# Substitutions in a nanobody directed at a KTSC domain

The target was a KTSC domain-containing protein from Aliarcobacter.

Target sequence: MEMIPVSSSAISHIGYDKNTKQMKITFKGSGTYDYCNVPESVFEAFKNASSIGTHYSKYIKDKYNCF

Starting nanobody, numbered sequentially rather than by an antibody scheme: QVQLVETGGGLVQPGGSLRLSCTASGFTFSDSSMNWVRQAPGKGLEWLSGINSDGDSSYYADSVKGRFTISRDNAKNTLYLQMNSLQPDDTAVYFCAKISEHFDDDTDYHTREYYWGQGTQVTVSS

The predicted pose of the binder on its target:
Amino acid sequence: MEMIPVSSSAISHIGYDKNTKQMKITFKGSGTYDYCNVPESVFEAFKNASSIGTHYSKYIKDKYNCF
Amino acid sequence: QVQLVETGGGLVQPGGSLRLSCTASGFTFSDSSMNWVRQAPGKGLEWLSGINSDGDSSYYADSVKGRFTISRDNAKNTLYLQMNSLQPDDTAVYFCAKISEHFDDDTDYHTREYYWGQGTQVTVSS
Repeated sequence: MEMIPVSSSAISHIGYDKNTKQMKITFKGSGTYDYCNVPESVFEAFKNASSIGTHYSKYIKDKYNCF
Repeated sequence: QVQLVETGGGLVQPGGSLRLSCTASGFTFSDSSMNWVRQAPGKGLEWLSGINSDGDSSYYADSVKGRFTISRDNAKNTLYLQMNSLQPDDTAVYFCAKISEHFDDDTDYHTREYYWGQGTQVTVSS
């Protein structure tokens, strides 16, 4: 999947695969983490957020973890 | 403090059914995806099923697909697993589980922490 650089103090890159619904987030301090069963609209809202870090905390955190 | 309490296990004959419940507290249940996992005697944890925070998307391991149904009632902070067509290989301790993500602003360090309850025993035997 394509990893897109983002402007954030904590997150450097995000990526999404619409066919598998897998999302990846790269945290500057800890590397890349996988997220599962992510609707495309959720990723698009995240990608287009005015604050990537705030959006992660509000709409992504705890909601799409791969077990 | 996250607490998860599984109930509804028991002894059933092959082909039987059970419904498991998991009562959650200590976190905002409606903000978290939830999962069922099991541990058969002498084996590691096996992921069975997951459900998103709203309850509108659910996912299953191939070993249980078509036989087990995950659901949730966010008003009651309760997760469910309906298990049908049970076989001896389904004998295990069943746990509801969640992952909490943590971010340390001081180090920009992201981590995950896993939680599960004490489990409920399911035994399938003729």

All structures and effects on binding were computed predictions, not measurements.

1. The variant with tyrosine in place of Phe103, in the binder's CDR3, was predicted to bind the target about as well as the starting design. Phenylalanine lay against target Ala10 and Phe27, whereas tyrosine kept only the Ala10 contact. The added hydroxyl apparently had little to offer this nonpolar patch, and the starting sequence remained the working design.

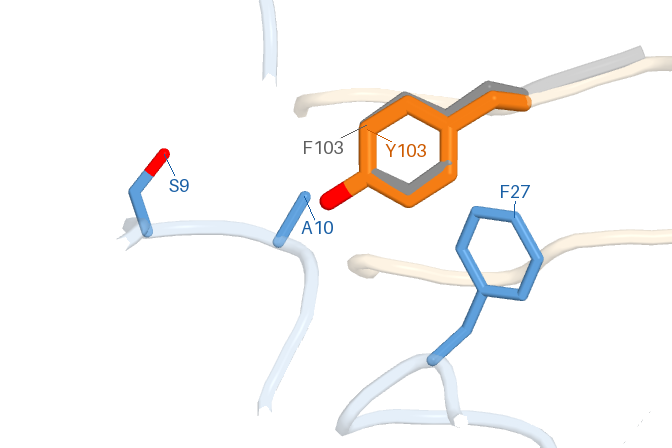
Tyrosine in place of binder Phe103, with the old side chain gray, the new one orange, and target Ser9, Ala10 and Phe27 blue. Only one of the repeated predictions is pictured each time, with dashes for its possible hydrogen bonds; some don't hold up in repeat predictions, and the text doesn't count them.

2. Valine in place of Glu101, in CDR3, made predicted binding weaker. The glutamate had hydrogen-bonded to target Tyr35 and Tyr56 and to the backbone of Asp62, while its own backbone bonded to target Lys61 and Asp62. The valine variant could not be placed reliably on the target and was set aside. A short, nonpolar side chain presumably could not sustain this polar network.

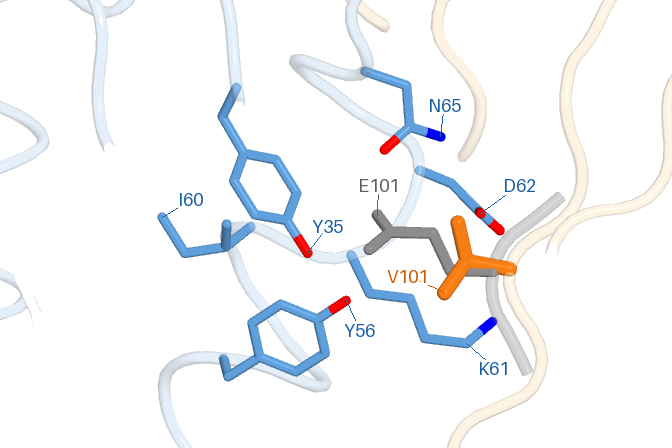
Valine in place of binder Glu101, with target Tyr35, Tyr56, Lys61, Asp62 and Asn65.

3. Against the target, valine in place of Ile99, in CDR3, made for an essentially unchanged binder in the predictions. Both residues rested against target Asn65 and Phe67 and formed a hydrogen bond from their backbone to Asn65. The extra carbon of isoleucine therefore seemed dispensable, but removing it brought no advantage, and Ile99 stayed.

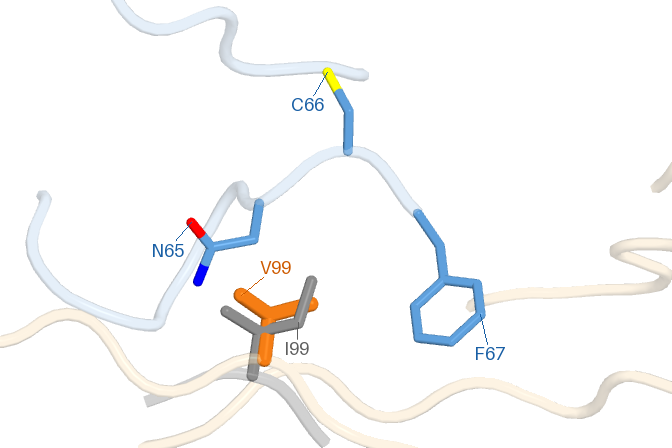
Valine in place of binder Ile99, with target Asn65, Cys66 and Phe67.

4. Leucine in place of Glu101, applied to this binder, was predicted to yield a looser complex. No dependable binding geometry emerged. Leucine is closer to glutamate in size than valine is, but it is equally unable to hydrogen-bond to target Tyr35 and Tyr56. This suggested that nonpolar bulk could not replace a polar group here, and the glutamate was kept.

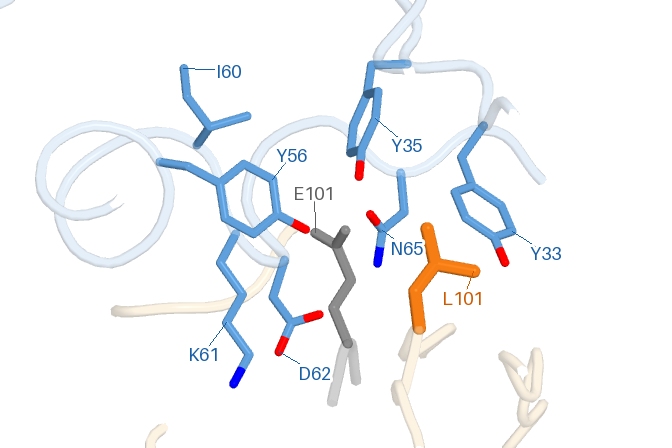
Leucine in place of binder Glu101, with target Tyr33, Tyr35, Tyr56, Lys61 and Asp62.

5. The modelled interaction between the target and the variant with glutamate in place of Ser53, in CDR2, was largely unaffected. Serine only grazed target Lys63, while the longer glutamate settled against it. Elsewhere, binder Phe103 gained contact with target Tyr56 and binder Asp108 with target Ala10, but binder Tyr109 left target Ser30. No salt bridge to the lysine appeared despite the opposite charges, and the substitution was not adopted.

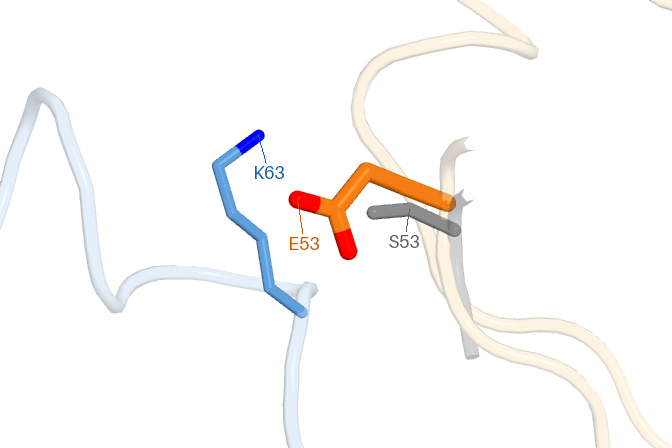
Glutamate in place of binder Ser53, with target Lys63.

6. With lysine in place of Tyr109, in CDR3, binding was expected to stay level with the working design. The tyrosine had lain across target Gly29 and Ser30, whereas lysine scarcely reached Ser30. Since this loss had no evident cost, the packing of the ring probably contributed little. The working design retained Tyr109.

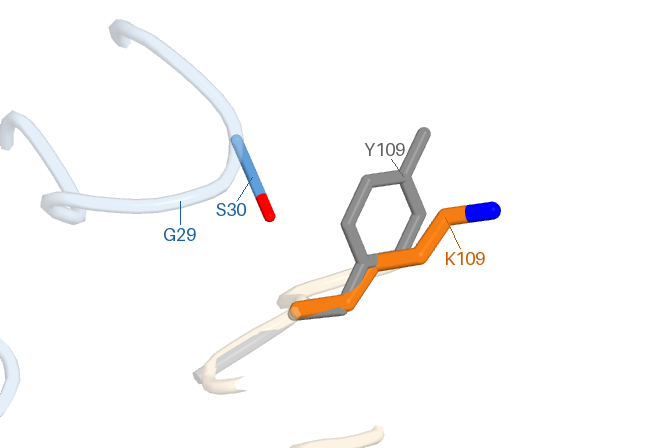
Lysine in place of binder Tyr109, with target Gly29 and Ser30.

7. The variant with aspartate in place of Ser100, in CDR3, was predicted to bind the target worse. Serine made only glancing contact with target Asp62, an acid that already lay close to binder Glu101. Another negative charge may have added repulsion there, although no trustworthy model of the complex was obtained to confirm it. Serine was kept.

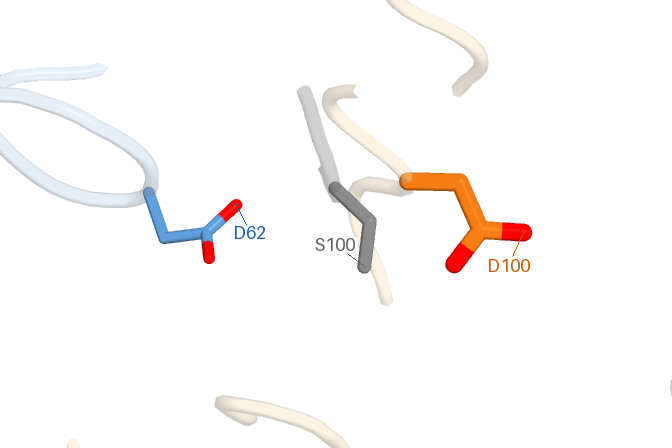
Aspartate in place of binder Ser100, with target Asp62.

8. Isoleucine in place of Asn35, in CDR1, together with methionine in place of Tyr114, in CDR3, made little difference to predicted binding. Both original residues met target Phe67; isoleucine still did, but methionine had no stable partner on the target. Binder Val37 and Ala97 lost contact with that phenylalanine as binder Tyr59 gained it, and binder Glu101 lost its packing against target Asn65. Meanwhile, binder Phe103 reached target Tyr56, and binder Asp105 hydrogen-bonded to target Ser9. Gains and losses may have cancelled, and neither substitution was carried forward.

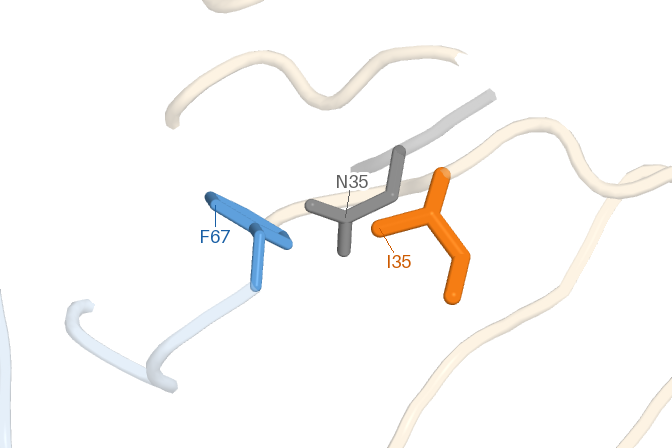
Isoleucine in place of binder Asn35, with target Phe67.

9. Against the target, asparagine in place of Tyr114 made for a far worse predicted binder and was rejected. The tyrosine had leaned on target Phe67, and the new variant had no well-defined position on the target. Loss of that contact alone was an unlikely explanation, because the methionine-containing variant had also lost it. A short, polar side chain may instead have given poor support to the base of CDR3.

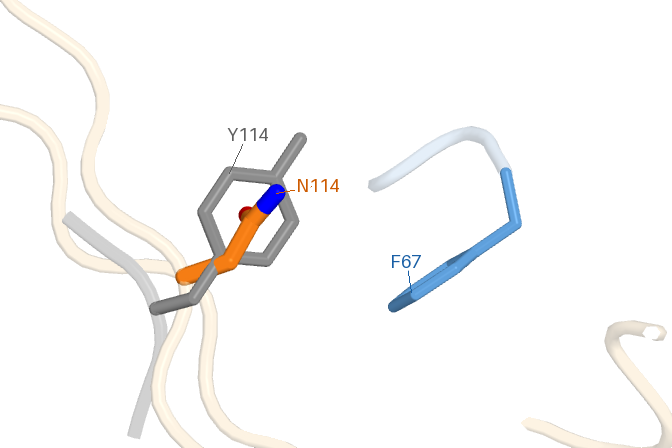
Asparagine in place of binder Tyr114, with target Phe67.

10. The computed interaction between the target and the variant with tryptophan in place of Thr111, in CDR3, benefited. Threonine and tryptophan each merely brushed target Tyr33, so the contacts did not explain the gain. This variant became the working design.

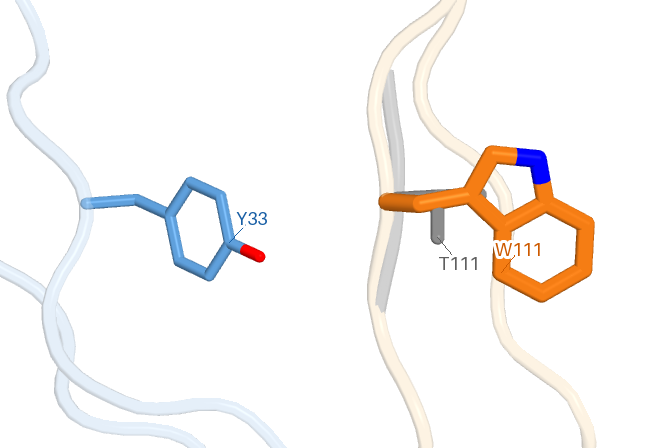
Tryptophan in place of binder Thr111, with target Tyr33.

11. With glycine in place of Ser32, in CDR1, and phenylalanine in place of Tyr109, in CDR3, binding was expected to decrease relative to the working design. Binder position 32 remained at the fringe of target Asp62, while the ring at 109 shifted from target Ser30 to Gly29. Binder Glu101 lost its packing against target Tyr56, and binder Arg112 lost its hydrogen bond to target Asn65. Either the flexibility of glycine or the missing hydroxyl could have unsettled the loops, and both substitutions were dropped.

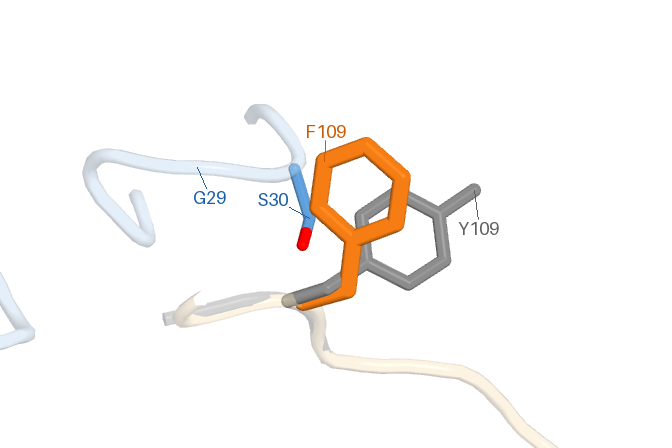
Phenylalanine in place of binder Tyr109, with target Gly29 and Ser30.

12. The variant with aspartate in place of His110, in CDR3, was predicted to bind the target far worse. Histidine had nestled against target Phe27 and Tyr33, hydrogen-bonded to target Tyr56, and used its backbone to bond to target Ser30 and Tyr33. The variant gave no credible complex and was discarded. A small, charged carboxylate was probably a poor substitute for a ring that could both pack and hydrogen-bond among aromatic residues.

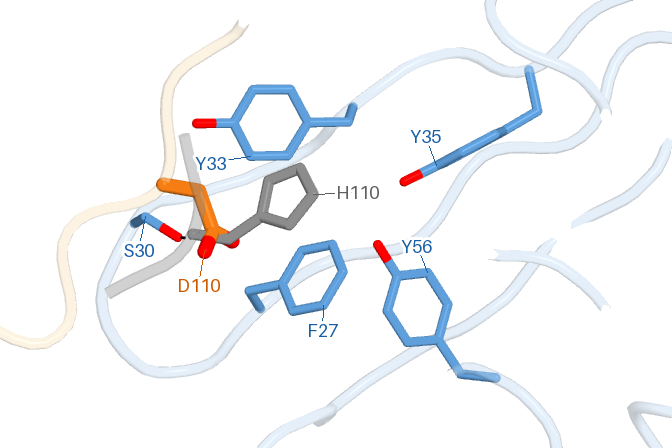
Aspartate in place of binder His110, with target Phe27, Ser30, Tyr33, Tyr35 and Tyr56.

13. Glycine in place of Asp108, in CDR3, made predicted binding stronger. Aspartate had only skirted target Ser9, Ala10, Gly29 and Ser30, whereas glycine formed a backbone-to-backbone hydrogen bond with Gly29. Binder Phe103 gained packing against target Ile11 and Tyr56, and the backbone of binder Asp105 bonded to target Ser9. Packing was lost between binder Glu101 and target Tyr56, and between binder Tyr109 and target Ser30. Glycine permits backbone angles that other residues disfavor, which may have let the loop fit more closely. Gly108 joined Trp111 in the working design.

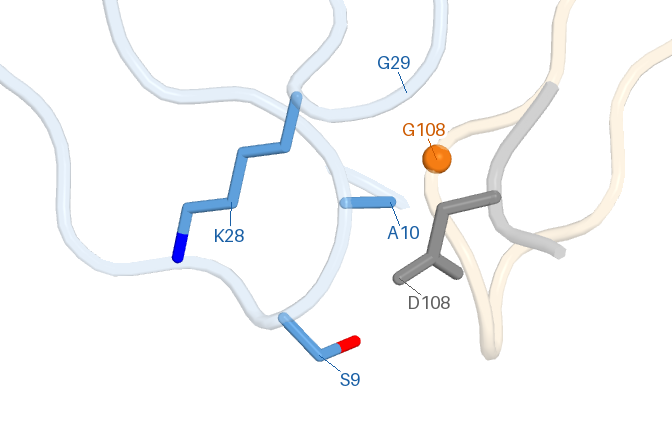
Glycine in place of binder Asp108, with target Ser9, Ala10, Lys28 and Gly29.

14. Lysine in place of Glu101, applied to this binder, was predicted to yield a much looser complex. No reliable arrangement of the two proteins was found. Lysine is polar, but its ammonium group cannot accept hydrogen bonds from target Tyr35 and Tyr56 as glutamate could. Its length, and a positive charge beside target Lys61, probably added to the mismatch. Glu101 was retained.

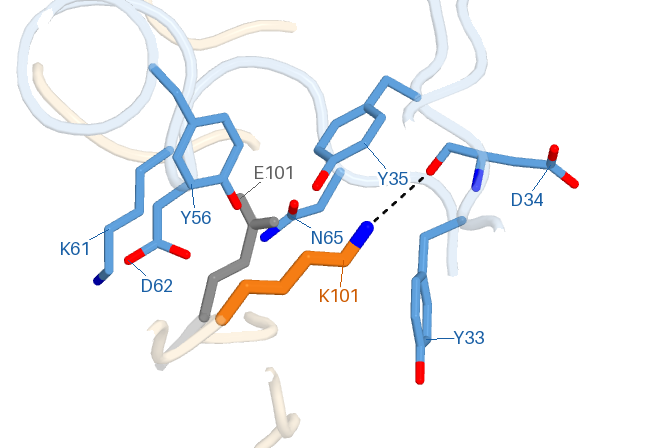
Lysine in place of binder Glu101, with target Tyr35, Tyr56, Lys61, Asp62 and Asn65.

15. The modelled interaction between the target and the variant with asparagine in place of Glu101 was about as favorable as before. Asparagine gave up the bonds to target Tyr35 and Tyr56, but kept the backbone bonds to target Lys61 and Asp62. Its side chain bonded to target Asp62, Asn65 and the Lys61 backbone. Binder His110 gained packing against target Tyr56, while binder Asp31 and Ser33 lost contacts with target Lys63, and binder Arg112 lost its bond to target Asn65. The new bonds, and relief of the repulsion from Asp62, plausibly offset the losses. The working design kept glutamate.

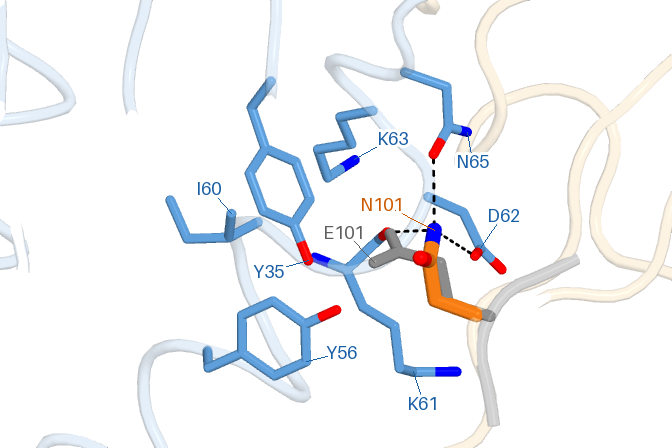
Asparagine in place of binder Glu101, with target Tyr35, Tyr56, Lys61, Asp62, Lys63 and Asn65.

16. With proline in place of Asp31, in CDR1, binding was expected to fall below that of the working design. Aspartate had held target Lys63 through a salt bridge and a backbone hydrogen bond, while proline made only marginal contact with target Asp62 and Lys63. Proline has no charge and restricts the backbone, and either property could have accounted for the decline. Asp31 stayed.

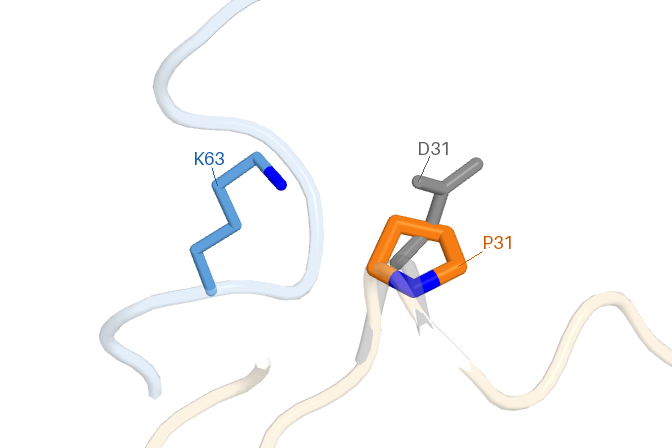
Proline in place of binder Asp31, with target Lys63.

17. Against the target, leucine in place of Ile99 and glutamine in place of Arg112, both in CDR3, made for a binder of similar predicted strength. Leucine still lay against target Asn65 and Phe67 but lacked the backbone bond to Asn65. Glutamine stayed against target Tyr33 without arginine's bonds to target Asn65 and the Asp34 backbone. Packing thus seemed to matter more than hydrogen bonding at these positions. The pair was not adopted.

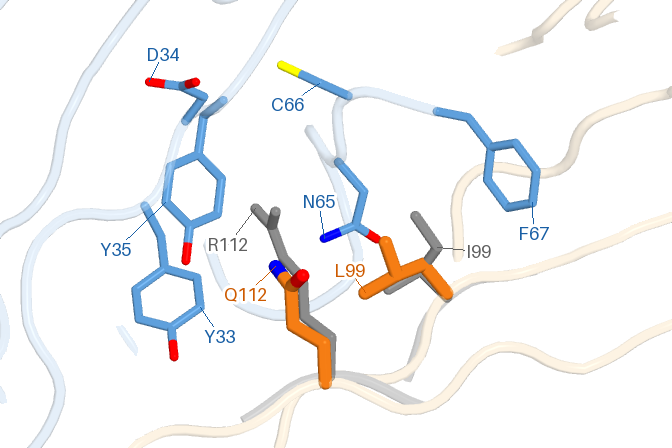
Leucine in place of binder Ile99 and glutamine in place of binder Arg112, with target Tyr33, Asp34, Asn65 and Phe67.

18. Serine in place of Trp111 and lysine in place of Tyr114, applied together to CDR3, yielded a tighter predicted binder. Serine, like tryptophan, hardly met target Tyr33, and lysine gave up the contact with target Phe67 without finding a lasting replacement. The contacts did not account for the improvement, and neither substitution could be credited alone. Both entered the working design.

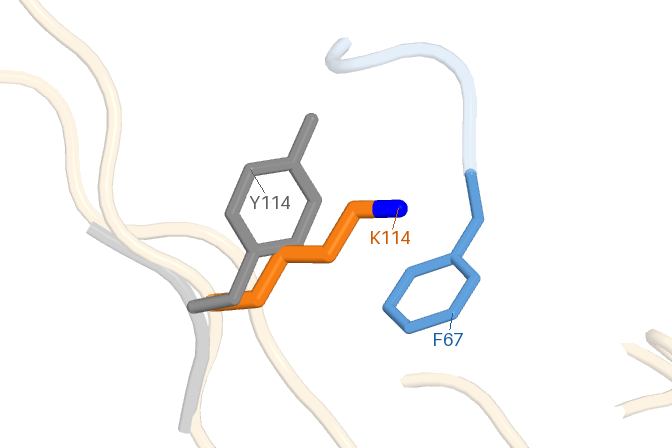
Lysine in place of binder Tyr114, with target Phe67.

The best design overall carried glycine in place of Asp108, serine in place of Thr111 and lysine in place of Tyr114, and was predicted to bind far better than the starting nanobody.

Final sequence: QVQLVETGGGLVQPGGSLRLSCTASGFTFSDSSMNWVRQAPGKGLEWLSGINSDGDSSYYADSVKGRFTISRDNAKNTLYLQMNSLQPDDTAVYFCAKISEHFDDDTGYHSREKYWGQGTQVTVSS

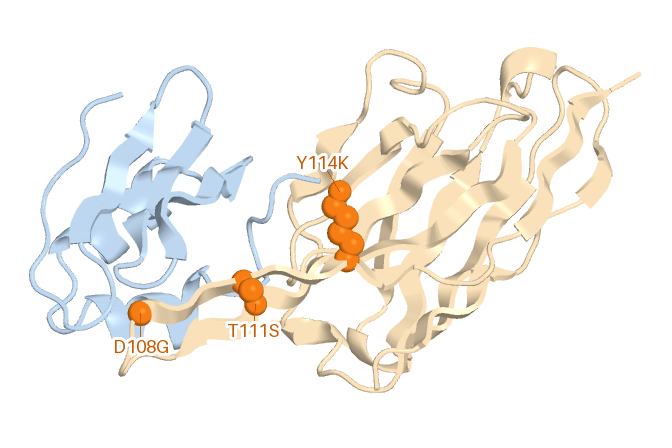
The whole final complex, with the target pale blue, the binder pale orange and the side chains that differ from the start as orange spheres.

The predictions favored a binder that engaged this target mainly through CDR3, with positions 101 and 110 at the center. Position 101 called for a polar side chain able to accept hydrogen bonds: glutamate reached target Tyr35, Tyr56 and Asn65, and asparagine served about as well through a different network. At 110, histidine suited the aromatic surface of target Phe27, Tyr33 and Tyr56. Glycine was favored at 108, where the backbone bonded to target Gly29, and it was accompanied by broader packing of binder Phe103 across target Ala10, Ile11, Phe27 and Tyr56.

Around this center, binder Asp31 and Ser33 engaged the target loop containing Asp62 and Lys63, while binder Asn35, Val37, Trp47, Ala97 and Ile99 surrounded target Phe67. Position 99 accepted each branched nonpolar residue tried, and positions 53, 109 and 112 showed some latitude. Positions 111 and 114 could not be judged by their contacts alone, although 114 appeared to tolerate long side chains, aromatic or not.

The predictions disfavored nonpolar residues or lysine at 101, aspartate at 100 or 110, proline at 31, asparagine at 114, and the pairing of glycine at 32 with phenylalanine at 109.